The binder covers a stretch of helices and loops where exposed leucines and prolines lie among polar and charged side chains. This surface belongs to EcfA1, an ATP-binding protein of an energy-coupling factor transporter.

Target sequence: MSPDQQAAQAGLRFERVSFSWPCGTKALDRCSFQIPGPGLWMLVGSNGSGKSTLFRIISGLISPQSGLVSQELRPALVFQNPDHQLLLPSCGSELLLNLPSGLSRHEQRHRIHRLMEQVGLADMAGRPIHTLSGGQKQRLAIAGALASEATLLLLDEPTALLDPTSQAAILSTVQQLCHRSRSPLTALWITHRLGELDHADGAARMERGRVGAWQNGPSLRNQLEPLAGRHG

The 76-residue starting minibinder, which is the first working design: MSEKLFEAYEKLVFFFEKMKEARKMVKDYKNSDDSDDWLDKDFSEFDKPYRKYLKKIFEELFSEFLKALEEEKKSS

The predicted pose of the binder on its target:
């Protein structure tokens, strides 16, 4: 794919989008940004900065009160707690539920096998979900999004409940999906772990209902870390 | 209605809608002539210890909803 074709595949743009919850909280306030293309894009911001509302607008669960949202991507939300998302008995049955209709049983098996491999869970389709580690569960949730043919992953602090080894595995899995040669995914990943920013293709700070400019991940991390580590 | 309460409500709706879809999938599978070793096992177990797991998940989601509702009452 040429660089021009990759640039033309950017599929998400907000133009002065605002949204207030009925309680009166203005969650987004003339929010403008776009995702430049496929890749792993991270948002960091405090609770109340508007991140969850942003995801719900992208998913179509709520509509903006003003502004324009343009998107050609198929979003899928990956829950922070995979136990609230993975509700079938085995890995295979969970993926089967997310597959498009009209597939033969043979096609379903083939797709499930490939999906499990893509997220590092090869040969585990018969495995009961409750026996998986938290990290394995989160990778299965990502596979479920792929089963539904998502092209945009919305990941809400996907490593928050995981140990460091599992955190690295999730990050690696998503990076590989976003940088694969055929049909690279777009991922929008909310994080509070500043070290994760180093692995993003771009990162932005979200404050008071607005997404800031995309920056190099390490640069944004350095901007946000110096106060925590400084004396004097 | 706050964002936190809306999110907790959404998770409950998601749970029930997914269970509705799962029950339909199991019914369609049992009505077909095809069999599959791990699907057969899964769907024969669906109403036994798996129900206990689902009850635990529902209780967690409902607890989060009650907590969000209580927090909203404190803010009013």
């Amino acid at each position: 794919m040429s660089p021009d074709q990759q640039a033309a595949q950017a599929g998400l743009r907000f133009e002065r989008v605002s949204f207030s919850w009925p309680c009166g909280t203005k969650a987004l306030d003339r929010c403008s940004f776009q995702i430049p293309g496929p890749g792993l894009w991270m948002l960091v911001g405090s609770n109340g900065s508007g991140k969850s509302t942003l995801f719900r607008i992208i998913s179509g669960l709520i509509s903006p009160q003003s502004g324009l949202v343009s998107q050609e991507l198929r979003p899928a939300l990956v829950f922070q707690n995979p136990d609230h998302q993975l509700l079938l008995p085995s890995c295979g049955s969970e993926l089967l539920l997310n597959l498009p209709s009209g597939l033969s049983r043979h096609e379903q098996r083939h797709r499930i096998h490939r999906l499990m491999e893509q997220v590092g869970l090869a040969d585990m389709a018969g495995r009961p979900i409750h026996t998986l580690s938290g990290g394995q569960k989160q990778r299965l949730a990502i596979a479920g999004a792929l089963a539904s043919e998502a092209t945009l992953l919305l990941l809400d602090e996907p490593t928050a409940l995981l140990d460091p080894t599992s955190q690295a595995a999730i990050l690696s899995t998503v990076q590989q999906l976003c940088h694969r040669s055929r049909s690279p995914l777009t991922a929008l990943w909310i994080t509070h772990r500043l070290g994760e920013l180093d692995h993003a293709d771009g990162a932005a700070r979200m404050e008071r209902g607005r997404v800031g400019a995309w920056q190099n991940g390490p640069s944004l991390r350095n901007q946000l870390e110096p106060l925590a580590g400084r004396h004097g | 209605m706050s964002e936190k309460l809306f999110e907790a409500y959404e998770k409950l709706v998601f749970f029930f809608e997914k269970m509705k879809e799962a029950r339909k999938m199991v019914k369609d599978y049992k009505n077909s002539d095809d069999s599959d070793d791990w699907l057969d096992k899964d769907f024969s177990e669906f109403d036994k210890p798996y129900r206990k797991y689902l009850k635990k998940i529902f209780e967690e989601l409902f607890s989060e909803f009650l907590k969000a509702l209580e927090e909203e009452k404190k803010s009013s």

All structures here, and the effects of all edits, are computed rather than measured.

Is the F6I/E10N/F15L/E60A variant predicted to bind more strongly or more weakly than the working design?

Result: Much more weakly. In the first helix, I6 loses the ring's contact with target I62, and N10 gives up a salt bridge to target R56, while L15 still meets target L87. In the second helix, A60 cannot hydrogen-bond to target H84. These losses come together, so none can be singled out.

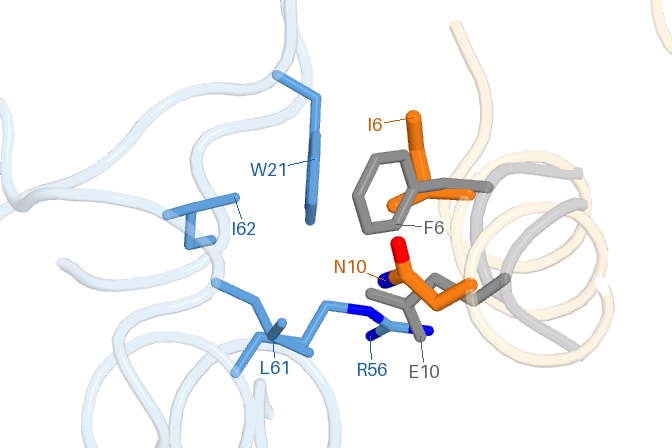
F6I and E10N by target W21, R56, L61 and I62, with old side chains gray, new ones orange and target residues blue. The close-ups each come from a single predicted structure, whose polar contacts are dashed; the text counts only contacts that most of the models share.

Would M1A/F14L/M19A/D36E be expected to disrupt binding?

Result: Yes, predicted binding weakens. L14 keeps target F79 but no longer reaches Q85 or L87, and A19 also leaves target L87, so thinner hydrophobic cover is a plausible cause. In the binder's central loop, E36 loses the salt bridge to target R109.

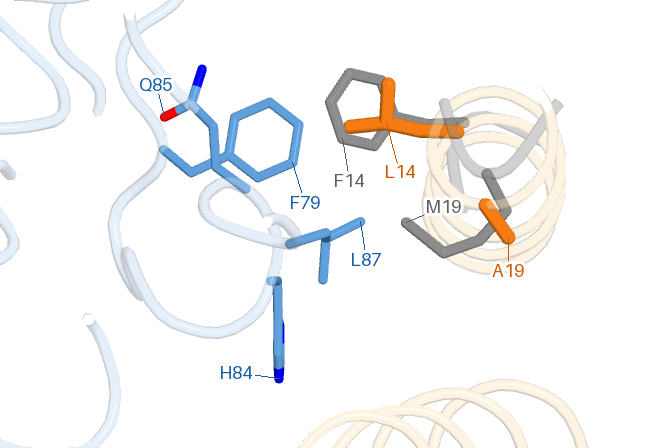
F14L and M19A near target F79, H84, Q85 and L87.

Is M1A/S2E/E3W/F15L predicted to be deleterious to binding?

Result: Yes, deleterious. Near the binder's N-terminus, W3 still lies against target W21 but lacks the glutamate's hydrogen bonds to target T53. Binder F6 also slips off target R56 and I62. A new contact between E2 and target C23 apparently does not compensate.

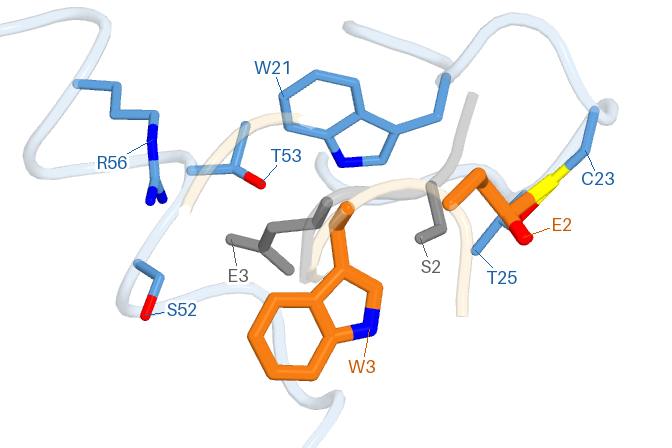
E3W and S2E near target W21, C23, T53 and R56.

Does the E10D/Y29L/D42E/Y53H variant give stronger or weaker predicted binding?

Result: Neither, it is about on par. D10 keeps the salt bridge to target R56, and E42 keeps the hydrogen bonds to target S90 and S93, so either acid seems to fit. L29 trades target R105 for L96, and H53 lets go of target D83 and H130, with no net cost.

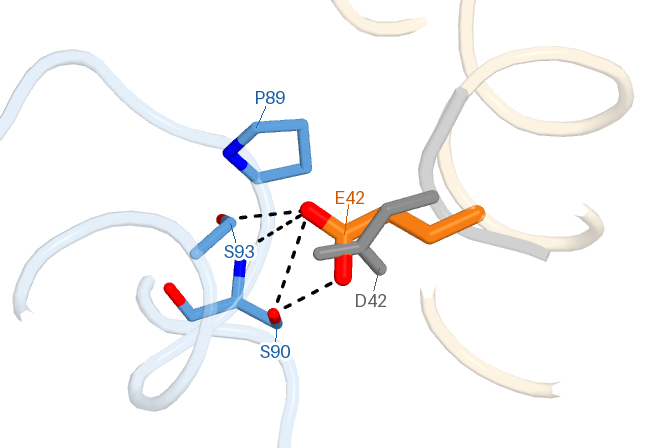
D42E beside target P89, S90 and S93.

Would D37E/Y53R disrupt binding in the model?

Result: No, predicted binding improves, and both edits enter the working design. Y53, in the second helix, hydrogen-bonded to target D83. R53 forms a salt bridge there, bonds to the backbone of target L86 and keeps the contact with target H130, despite the like charge of target K137 nearby. E37 only grazes target R109, so the arginine is the likelier contributor, though it is not tested alone.

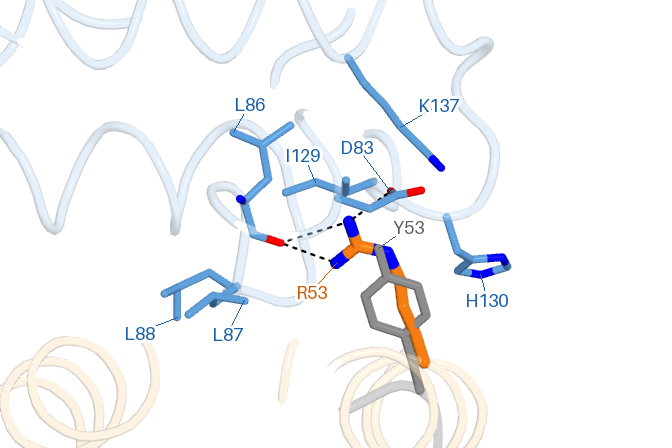
Y53R among target D83, L86, H130 and K137.

Is M1T/E7Q/M25T/R53Y expected to harm binding?

Result: Yes, it is predicted to be harmful. Restoring tyrosine at 53 leaves just a hydrogen bond to target D83. Q7 loses a salt bridge to target R56, the short T25 scarcely reaches target L96 and L97, and T1 loses a backbone bond to target C23.

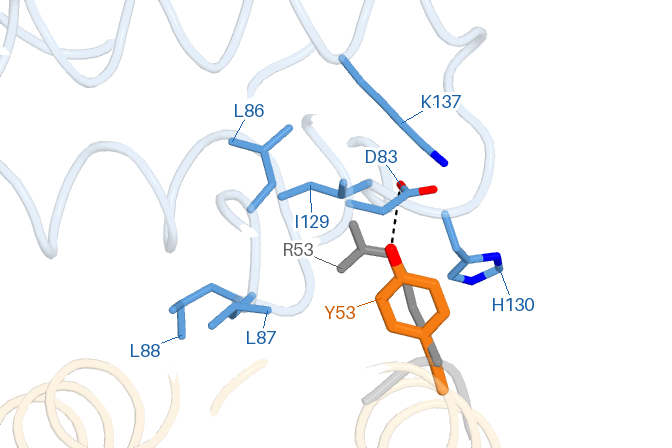
R53Y near target D83, L86 and H130.

Is the E10L/D34P/S35Q/R53K variant modelled as a stronger or weaker binder?

Result: Weaker. K53 keeps the positive charge but bonds to neither D83 nor L86 of the target, suggesting that arginine's reach and multiple hydrogen-bond donors matter. L10 and P34 also give up salt bridges to target R56 and R105, although other acids in the binder's loop pair with target R109.

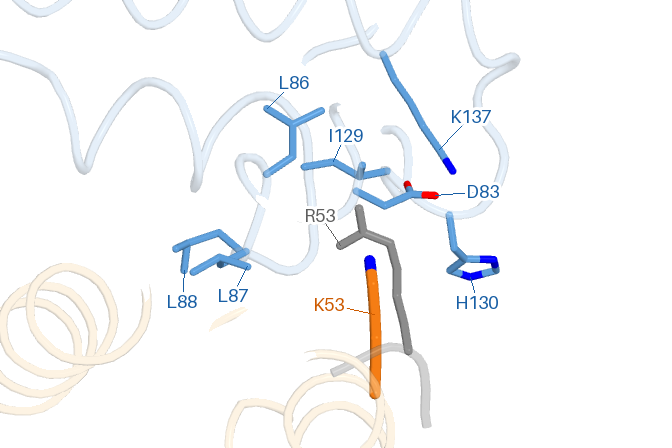
R53K near target D83, L86, L88 and H130.

Would D36N/W38F be expected to disrupt binding?

Result: No, predicted binding looks undisturbed, and the working design stays as it is. At the start of the second helix, F38 covers target G92, I112 and A125 as tryptophan does, losing only R109. N36 drops a salt bridge to target R105, while binder E37 gains one to target R109, perhaps in compensation.

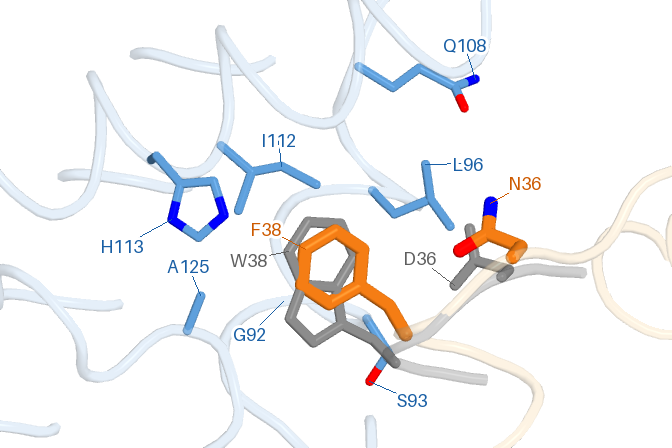
W38F and D36N near target G92, L96, Q108, I112 and A125.

Is V26F/S35K/D36N/Y50N deleterious to predicted binding?

Result: No; it is advantageous in the model, and all four edits join the working design. N50 keeps the tyrosine's hydrogen bond to the backbone of target L87 and its contact with P89, with less bulk. Binder R53 gains a bond to the backbone of target L88 while leaving D83, and binder D42 gains one to the backbone of target S90. F26, K35 and N36 make only glancing contacts. A closer fit to the target's loop backbone may explain the gain, but no single edit can be credited.

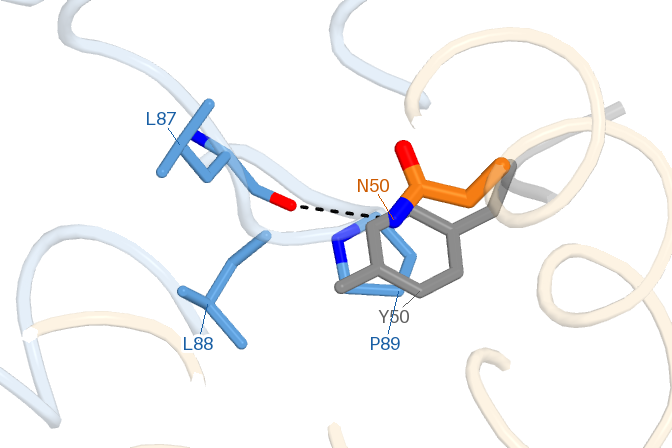
Y50N beside target L87, L88 and P89.

Is the M19Y/F46M/L54S/L61Q variant predicted to bind more or less tightly than this working design?

Result: Far less tightly. Y19 and S54 largely lose target L87, and Q61 largely loses target H84, whereas M46 keeps the phenylalanine's contacts. Replacing three nonpolar side chains with more polar ones probably leaves this central patch poorly covered.

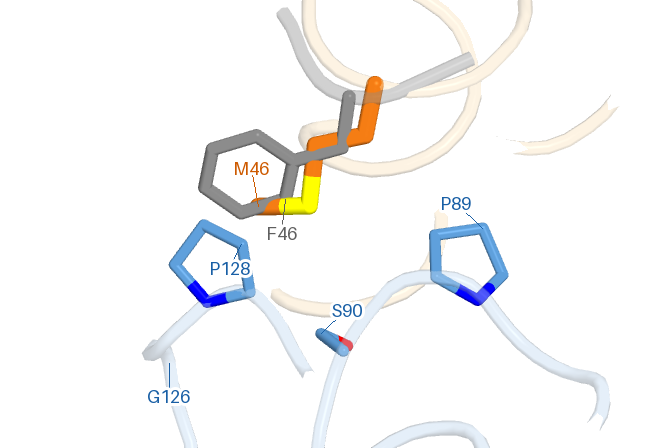
F46M near target P89, S90 and P128.

Would E10Y/F46N disrupt binding in the model?

Result: No, predicted binding holds about level. Y10 exchanges the salt bridge to target R56 for packing against target L61. N46 leaves target S90 but still meets P128, so a ring seems unnecessary at 46.

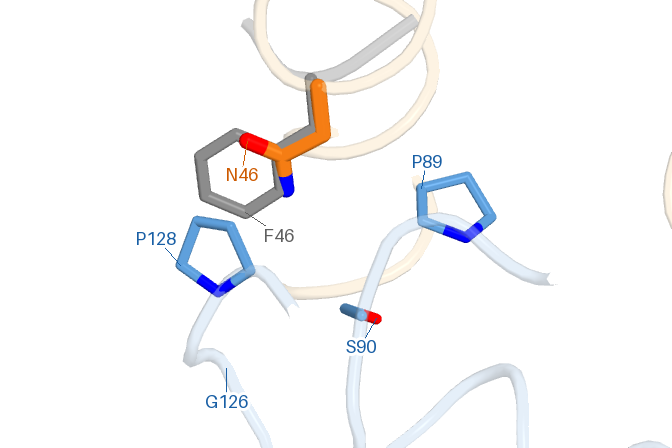
F46N near target P89, S90 and P128.

Is E10Y/S76Q predicted to be deleterious?

Result: No, it is neutral. The binder's C-terminal residue 76 makes no lasting contact before or after, so this nearly isolates E10Y. Tyrosine against target L61 appears to serve as well as glutamate against target R56.

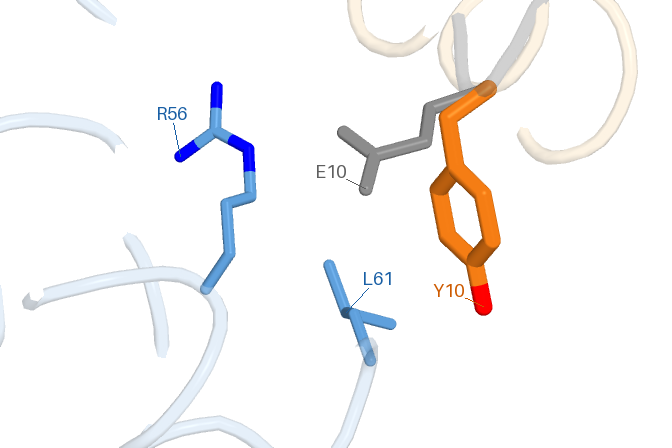
E10Y beside target R56 and L61.

Does the F6I/E7R/D42L/N50I variant give stronger or weaker predicted binding?

Result: Much weaker, and the model finds no reliable placement for the binder, so the new contacts are unknown. Chemically, R7 would put a positive charge by target R56, and I6 removes the ring that lay against target W21. The side chains of L42 and I50 cannot hydrogen-bond to the target's loop. Any of these could contribute.

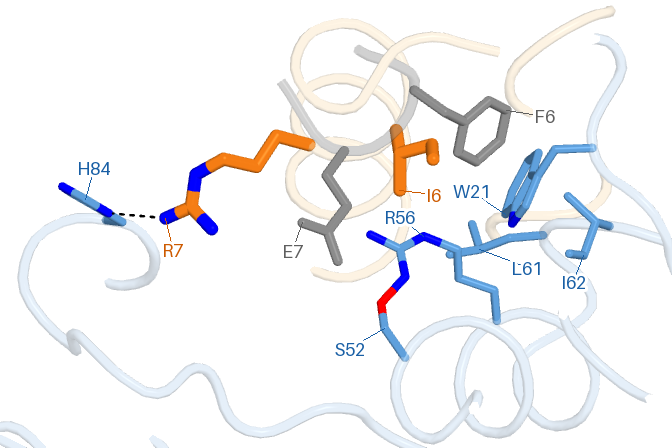
F6I and E7R with target W21, R56 and I62.

Would F6Y/K11R/E37R/P49Q be expected to disrupt binding?

Result: Yes, predicted binding suffers. Y6 keeps the ring's contacts and adds a hydrogen bond to the backbone of target L61. Charge is a likelier problem: R11 approaches target R56, and R37 loses the salt bridge to target R109.

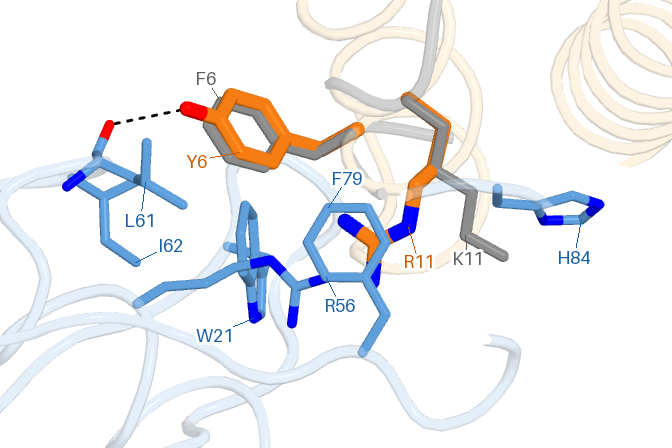
F6Y and K11R near target W21, R56, L61 and F79.

Is E3K/E10N/W38Y/L54A deleterious to modelled binding?

Result: Yes, deleterious. K3 swaps two hydrogen bonds to target T53 for one to S52, N10 leaves target R56 without finding a replacement, and A54 is too short to reach target L87. Y38 makes the same contacts as the tolerated phenylalanine, so it is a less likely cause.

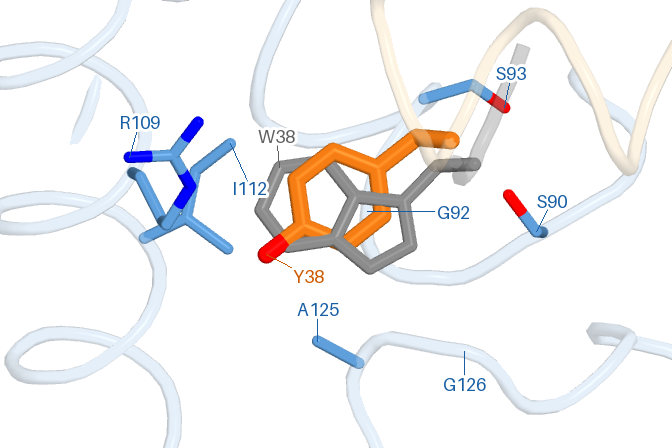
W38Y near target G92, R109, I112 and A125.

Is the K18A/E21R/N36H/L54F variant predicted to be a stronger or weaker binder?

Result: Far weaker. Binder K18, in the first helix, pairs with target E94, bonds to the backbone of Q85 and lays its chain along L87 and L97. Alanine loses nearly all of this, making it the main suspect. F54 still meets target L87, and new hydrogen bonds from H36 to target Q108 and R109 do not rescue the variant.

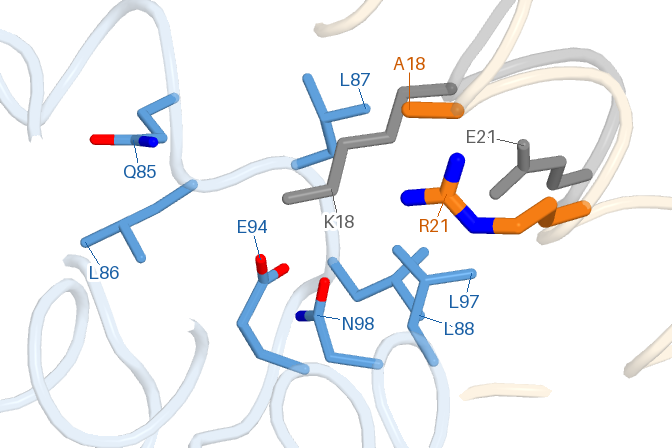
K18A and E21R near target Q85, L87, E94 and L97.

Would S2G/N36Q/R53Q/E60N disrupt binding in the model?

Result: Yes, predicted binding is severely disrupted. Q53 still touches target H130 but loses both backbone bonds to L86 and L88, and the shorter N60 no longer reaches target H84. Binder E37 also loses its salt bridge to target R109, so the cost may be shared.

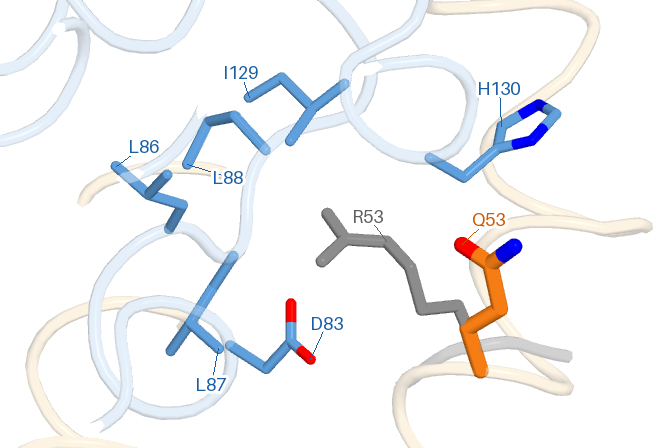
R53Q near target L86, L88 and H130.

Is E10Y/W38F expected to impair binding?

Result: No, it is predicted to be neutral. Y10 leaves target R56 for L61 and F79, while F38 again covers target G92, I112 and A125, adding G126 and losing R109. Both positions seem to accept these rings without gaining from them.

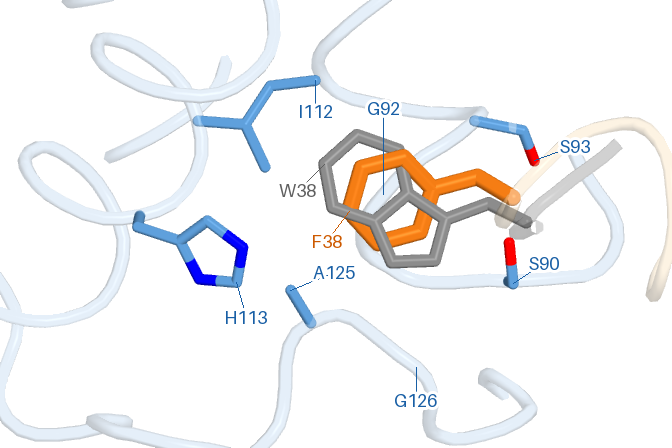
W38F near target G92, I112, A125 and G126.

The best design overall, predicted to bind better than the start, carries V26F/S35K/D36N/D37E/Y50N/Y53R: MSEKLFEAYEKLVFFFEKMKEARKMFKDYKNSDDKNEWLDKDFSEFDKPNRKRLKKIFEELFSEFLKALEEEKKSS

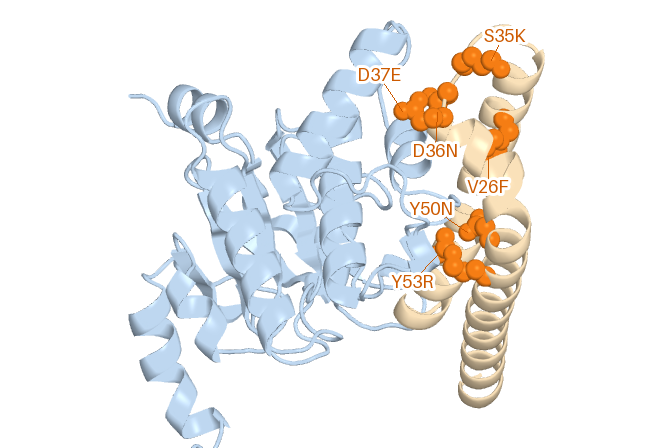
The whole final complex, with the target pale blue, the binder pale orange and side chains that differ from the start as orange spheres.

The predictions favor a binder that both covers the target's L86 to S90 loop and hydrogen-bonds to it, though grouped edits make each preference an inference. On the binder, that means arginine at 53, an acid at 42, a hydrogen-bonding side chain such as asparagine at 50, and nonpolar residues at 15, 19 and 54 around target L87. Binder K18 complements target E94, F14 covers target F79, and E60 and L61 hold target H84.

Toward the edges, the predictions favor phenylalanine at binder position 6 against target W21 and I62, and tryptophan or phenylalanine at 38 against target I112. Glutamates at binder positions 3, 7 and 37 suit target T53, R56 and R109, respectively. Binder positions 10 and 46 are more forgiving, accepting aspartate or tyrosine and asparagine, respectively. The changes to avoid are adding positive charge near the target's arginines, shrinking the side chains around target L87, and replacing binder K18, R53 or E60 with residues that cannot keep their hydrogen bonds.